# Designing a minibinder for a Death-on-curing family protein

The target is a Death-on-curing family protein from an unclassified Phyllobacterium.

Target sequence: MPNEPRWLPLEAVLEINEAHVADSGEYHALLSQAKLEGALMRPQNIYHYNDEYNVVTLSVTLMFAIAEAHAFEQGNKRTGFTSGLAFLSDNGFNYVGPDTVEFATHFKQVVEGQKPYDWFQAKFVEFVVPVED

Starting binder: MSWRDYFTEEELERLETKLGQAMLAMLVQLRAAKNSGKPSEEKLEKEGEDILEAARLVAEEKGIPEEEVEEVAALIESILA

Computed backbone of the complex, before any changes:
Amino acid sequence: MPNEPRWLPLEAVLEINEAHVADSGEYHALLSQAKLEGALMRPQNIYHYNDEYNVVTLSVTLMFAIAEAHAFEQGNKRTGFTSGLAFLSDNGFNYVGPDTVEFATHFKQVVEGQKPYDWFQAKFVEFVVPVED
Amino acid sequence: MSWRDYFTEEELERLETKLGQAMLAMLVQLRAAKNSGKPSEEKLEKEGEDILEAARLVAEEKGIPEEEVEEVAALIESILA
Repeated sequence: MPNEPRWLPLEAVLEINEAHVADSGEYHALLSQAKLEGALMRPQNIYHYNDEYNVVTLSVTLMFAIAEAHAFEQGNKRTGFTSGLAFLSDNGFNYVGPDTVEFATHFKQVVEGQKPYDWFQAKFVEFVVPVED
Repeated sequence: MSWRDYFTEEELERLETKLGQAMLAMLVQLRAAKNSGKPSEEKLEKEGEDILEAARLVAEEKGIPEEEVEEVAALIESILA
């Protein structure tokens, strides 16, 4: 992973939110493009300025940045989690863990302040594997 | 190129523990970063420490013996040598 990661584009995140809110009968609305763009820059900033090269760490950063930015009217947490998985997939790693609904509960506990970030990352990392070619 | 091409045979053997496999994504990236020469030695050492701390949390969660934590620590030392 010496090469710069493929960063998730804003359009991909919009599509992810639309899919999630459509499934639940909620409303797809981007309340602040600036907040979403800021969230998408968080992993890029730590890559460039803190020398954070680890794609799993960058993915977790992206997940929480989106979930906490509140750029969408609804579905921010689910959008954040799925966006992190999409980022991993774009960068040569697959999530191979249990049903993402259950893991999203662990993610939600951190966003709500019930668990620390390193607790989530330790649970998440064992289910991320490099793609076999 | 397979990610396996980044490791020595001895390092691949150390990866065969349950804990090594649980930390695979992190260890693969540490090896690749070391091989690239891009991150500073200080950054690589800190990342190694963070990986080991995460490995200890995984080992506690899953009841994995301390011997496997020692194997992961030895692997990290080998990568960063």

All structures and binding effects here, however plausible, are computed rather than measured.

## Binder helices 2 and 3

Changing Leu30 to Arg and Val58 to Ile leaves the binder a much weaker one in the prediction. Originally, Leu30 in helix 2 grazes target Tyr53, and Val58 in helix 3 grazes target Ala122. The mutant cannot be placed reliably on the target, so the cause is unclear.

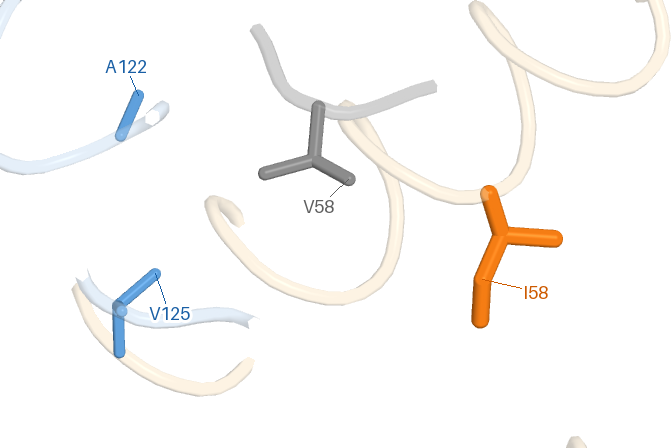
Val58 to Ile, overlaid on the earlier pose near target Ala122 and Val125, with the old side chain gray, the new one orange and target residues blue. Only one of the repeated predictions is pictured each time, with dashes for its possible hydrogen bonds; the discussion ignores those that don't recur across predictions.

The variant with Ala22 to Ile and Leu24 to Phe, both in helix 2, shows reduced predicted binding. Ile22 rests against target Glu126, which alanine only brushed, and Phe24 meets target Pro130 as leucine did. Binder Ala33 and Glu47 both lose target Tyr53, so the added bulk may shift the binder.

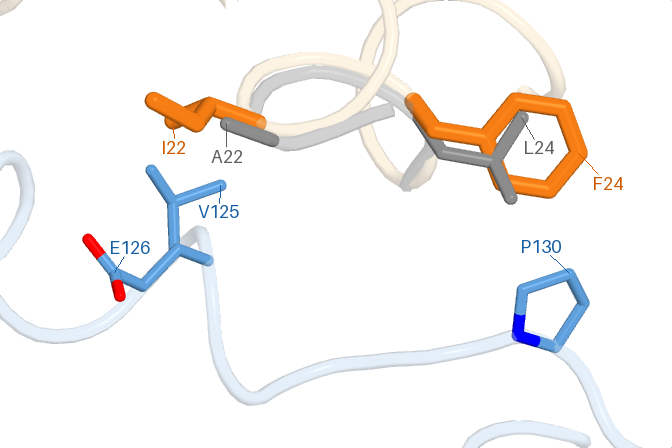
Ala22 to Ile and Leu24 to Phe, with target Val125, Glu126 and Pro130.

Predicted affinity for the Glu47 to Gln variant, in helix 3, goes up. Glutamate packed against target Tyr53 and hydrogen-bonded to target Asn54, but lay near the negative Glu52. Glutamine only skims Tyr53, so relief of charge repulsion probably outweighs the lost contacts. Binder Lys43 also gains a salt bridge to target Asp51. This mutant becomes the running best.

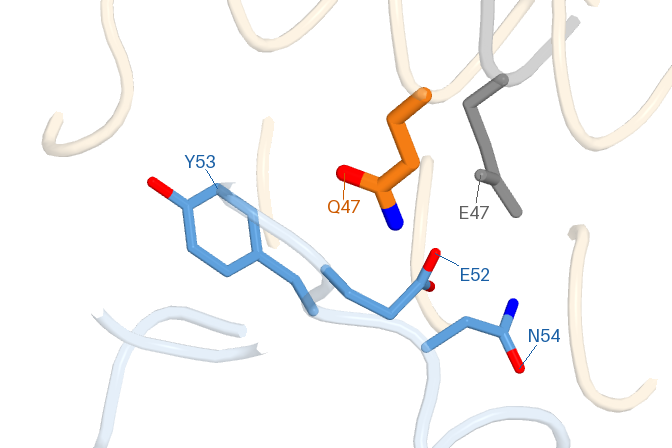
Glu47 to Gln, with target Glu52, Tyr53 and Asn54.

Substituting Ala22 to Arg and Gln47 to Phe leaves a far weaker predicted binder. Ala22 lay against target Glu126, and Gln47 at the edge of target Tyr53. Arginine beside an acid and one ring beside another sound compatible, yet no dependable pose emerges to show what happens.

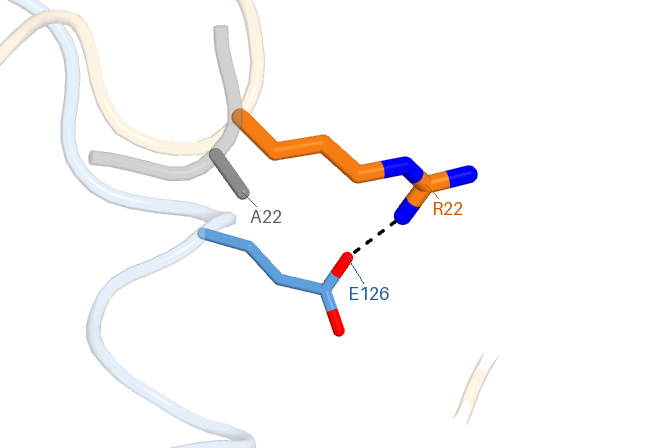
Ala22 to Arg, with target Glu126.

## Facing the target helix around Ala122

The variant with Leu57 to Arg and Glu61 to Arg, both in helix 3, shows sharply reduced predicted binding. Leu57 packed against target Asp118, while Glu61 formed a salt bridge with target Lys123. Arg61 might repel that lysine, but the mutant's position is too uncertain to tell.

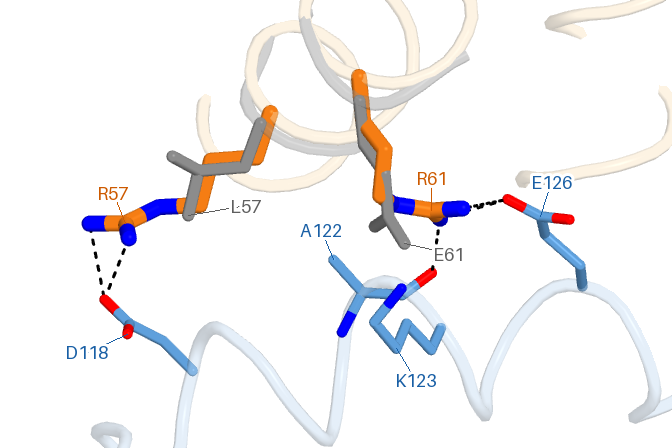
Leu57 to Arg and Glu61 to Arg, with target Asp118, Ala122, Lys123 and Glu126.

Predicted affinity falls steeply with Lys46 to Gln and Leu57 to Asp. Position 46, also in helix 3, loses a faint contact with target Asn50. Asp57 gives up leucine's packing on target Asp118 and just reaches target Ala122. An acid plausibly suits this acidic neighborhood poorly, though either substitution could contribute.

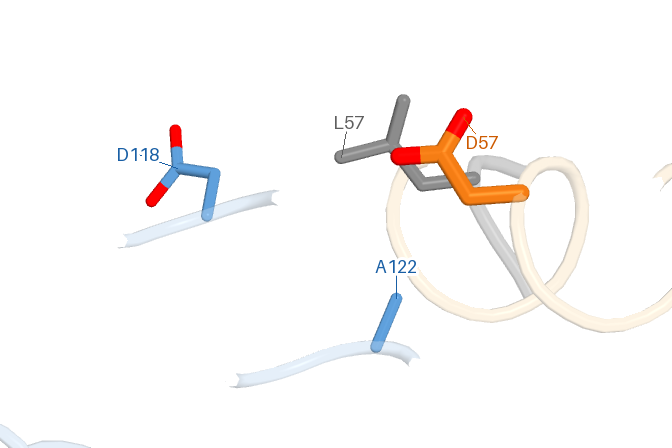
Leu57 to Asp, with target Asp118 and Ala122.

Changing Lys18 to Pro and Glu61 to Leu leaves the binder much stronger in the model. Position 18, in helix 2, has no lasting target contact either way. Leu61 trades the salt bridge to target Lys123 for packing against target Trp119, and binder Leu57 gains target Ala122. Burying nonpolar surface may be worth more than an exposed ion pair, although proline could also help by shaping the backbone. Both substitutions enter the running best.

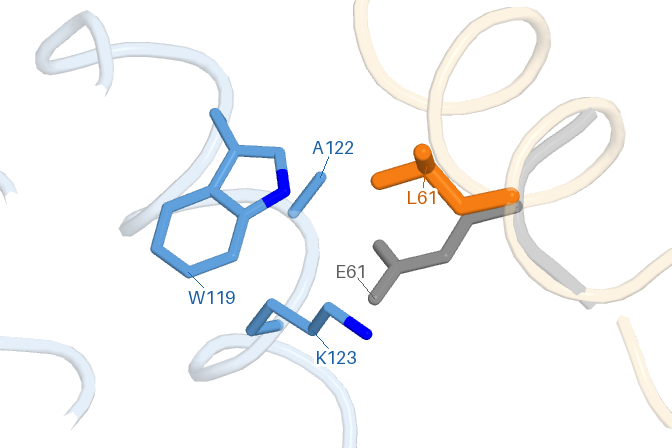
Glu61 to Leu, with target Trp119, Ala122 and Lys123.

## The target's N-terminus, acidic loop and nearby helix

The variant with Ala22 to Ile and Lys38 to Gln shows essentially unchanged predicted binding. Position 22 still meets target Glu126. Lys38, in the loop between helices 2 and 3, hydrogen-bonded to target Asn3 and the Met1 backbone, whereas glutamine only brushes target Pro2. Those bonds seem dispensable. Ile22 appears tolerated here, which casts suspicion on Phe24 in the earlier pair. Neither substitution is kept.

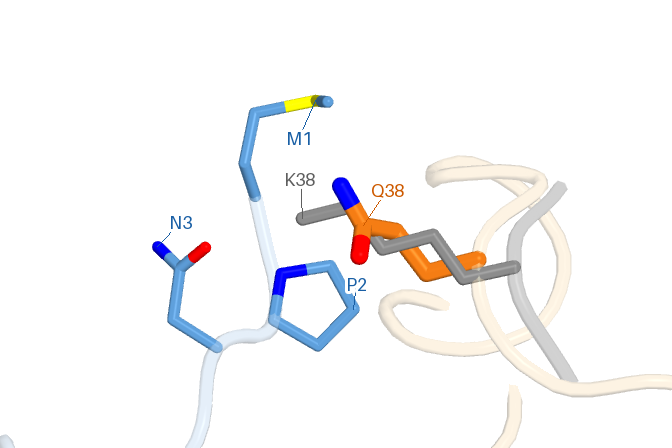
Lys38 to Gln, with target Met1, Pro2 and Asn3.

Predicted affinity drops sharply with Gln47 to Asn and Leu57 to Phe. Gln47 lightly touched target Tyr53, and Leu57 fitted against target Asp118 and Ala122. A rigid ring may not fit where leucine does, but without a trustworthy pose the shortened residue 47 is also a suspect.

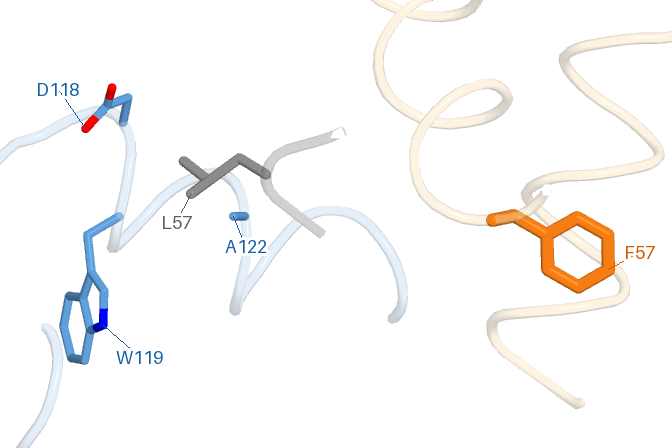
Leu57 to Phe, overlaid on the earlier pose, with target Asp118, Trp119 and Ala122.

Pro39 to Asn leaves an about equally good binder in the prediction. This loop proline lay against target Met1 and Pro2, while asparagine merely grazes target Asn3. Packing on the chain end, which is probably mobile, seems to add little. Proline stays in the running best.

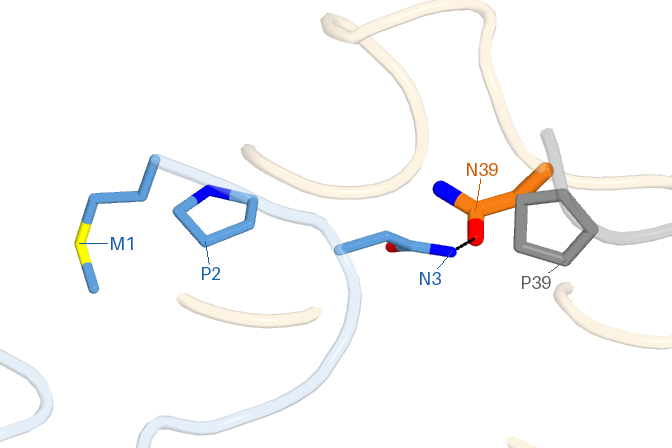
Pro39 to Asn, with target Met1, Pro2 and Asn3.

The Asp50 to Asn variant, in helix 3, shows little change in predicted binding. The amide removes a like-charge approach to target Glu52 and keeps a slight touch, while binder Gln47 settles against target Tyr53. The contacts do not explain why neutralizing an acid helps at 47 but not here. Asp50 is retained.

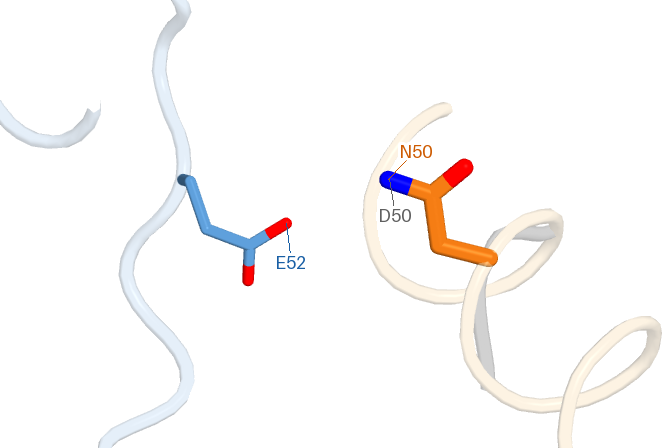
Asp50 to Asn, with target Glu52.

## The nonpolar center and the rim

Predicted affinity goes far down with Met26 to Gln and Lys62 to Arg. Met26, in helix 2, spanned target Asn54, Val56, Gln121 and Val125. Glutamine hydrogen-bonds to Asn54 and keeps Val125, but loses Val56 and Gln121. In helix 3, Arg62 preserves lysine's salt bridge to target Glu126. Lost nonpolar packing at 26 is therefore the likelier cause, though it is not tested alone.

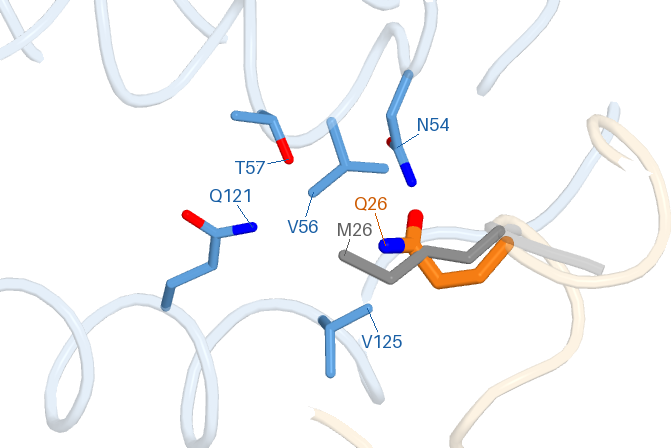
Met26 to Gln, with target Asn54, Val56, Thr57, Gln121 and Val125.

Substituting Pro39 to Ile and Ala54 to Met leaves a stronger predicted binder. Ile39 keeps target Pro2 and exchanges target Met1 for Tyr53. In helix 3, Ala54 scarcely reached target Gln121, whereas the long, flexible methionine lies across target Asp118, Gln121 and Ala122, apparently filling spare room. Either substitution could help, and both join the running best.

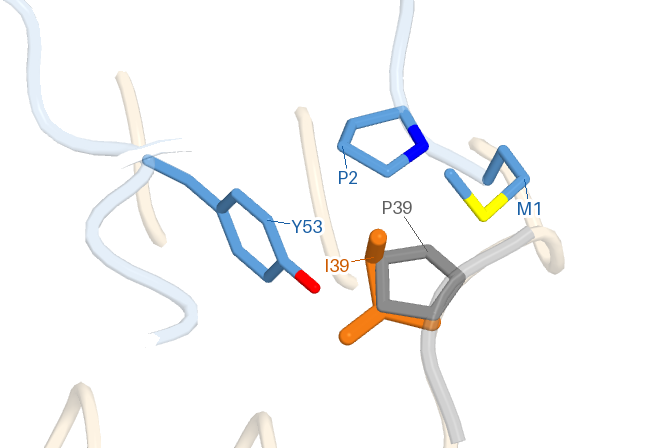
Pro39 to Ile, with target Met1, Pro2 and Tyr53.

The Ile39 to Leu variant shows much the same predicted binding. Leucine keeps target Tyr53 but lets go of target Pro2, again suggesting that the chain end matters little. Tolerance at 39 hints that Met54 supplied the preceding gain. Ile39 stays.

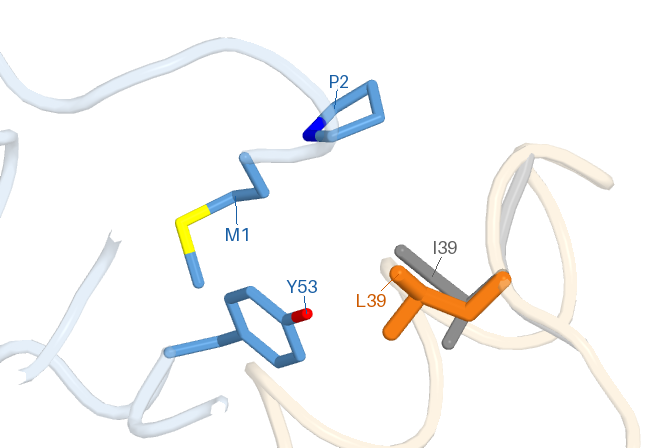
Ile39 to Leu, with target Met1, Pro2 and Tyr53.

Predicted affinity falls heavily with Ala25 to Arg and Gln47 to Asn. Ala25, in helix 2, nestled against target Phe93 and Val128, and Gln47 against target Tyr53. No credible pose results. A large, charged side chain would probably fit that nonpolar site badly, but Asn47 also featured in an earlier steep loss.

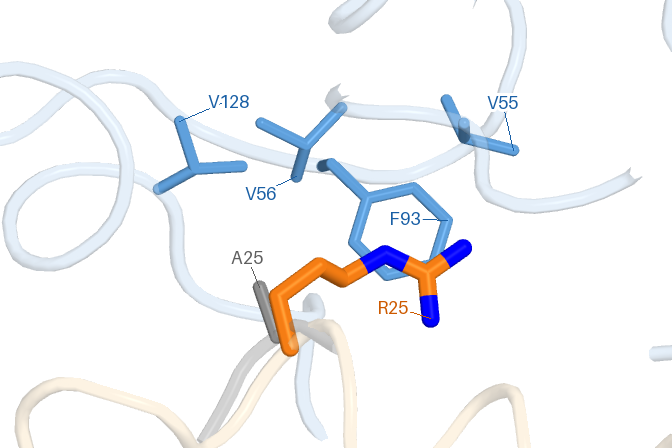
Ala25 to Arg, with target Val55, Val56, Phe93 and Val128.

Ala25 to Val leaves the binder weaker in the model. Valine keeps target Phe93 and Val128 and adds Val56, but its neighbors pay. Binder Ala22 loses target Glu126, binder Met26 loses target Val56, and binder Gln29 loses its hydrogen bond to target Asn54. Even modest extra bulk seems to wedge helix 2 away, so alanine remains.

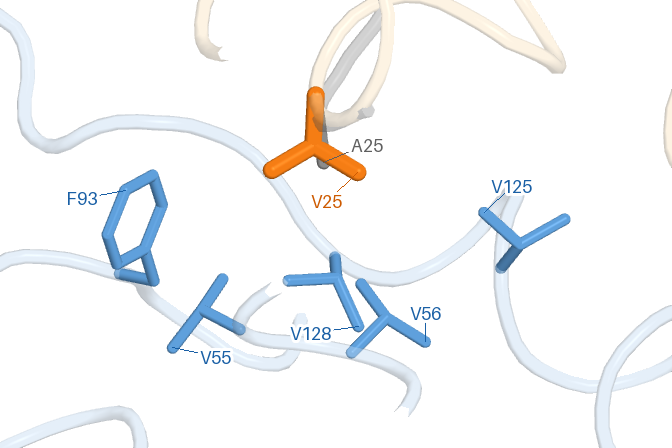
Ala25 to Val, with target Val55, Val56, Phe93, Val125 and Val128.

## The whole interface

The best design overall carries Lys18 to Pro, Pro39 to Ile, Glu47 to Gln, Ala54 to Met and Glu61 to Leu. It has a confidently modelled interface and is predicted to bind far better than the starting binder.

Final binder: MSWRDYFTEEELERLETPLGQAMLAMLVQLRAAKNSGKISEEKLEKQGEDILEMARLVAELKGIPEEEVEEVAALIESILA

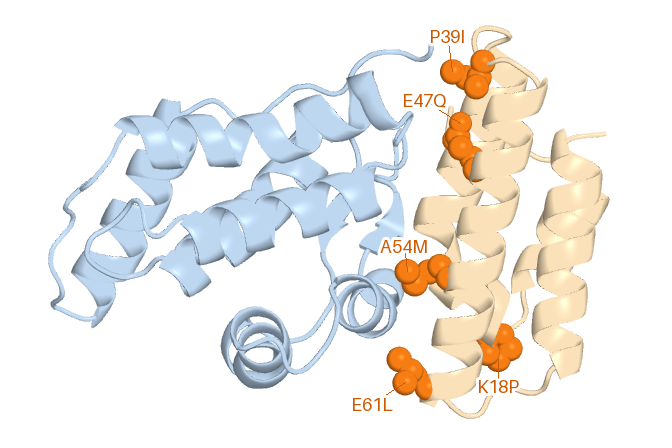
The whole final complex, with the target pale blue, the binder pale orange and side chains that differ from the start as orange spheres.

On binder helix 2, the predictions favor a small Ala25 against target Phe93 and Val128, and a nonpolar Met26 against target Val56 and Val125. On helix 3, they favor flexible nonpolar side chains, Met54, Leu57 and Leu61, along the target helix from Asp118 to Ala122, though this evidence comes from paired substitutions. Neutral Gln47 is preferred to glutamate near target Glu52.

The model also retains polar links that are never tested alone: binder Gln29 to target Asn54, Arg4 to target Glu132, Lys43 to target Asp51, and Lys62 to target Glu126. Binder loop positions 38 and 39 appear permissive.

The predictions argue most directly against extra bulk at binder position 25 and a negative charge at 47. More tentatively, they disfavor phenylalanine at 24, glutamine at 26, asparagine or phenylalanine at 47, and charged or aromatic replacements for Leu57.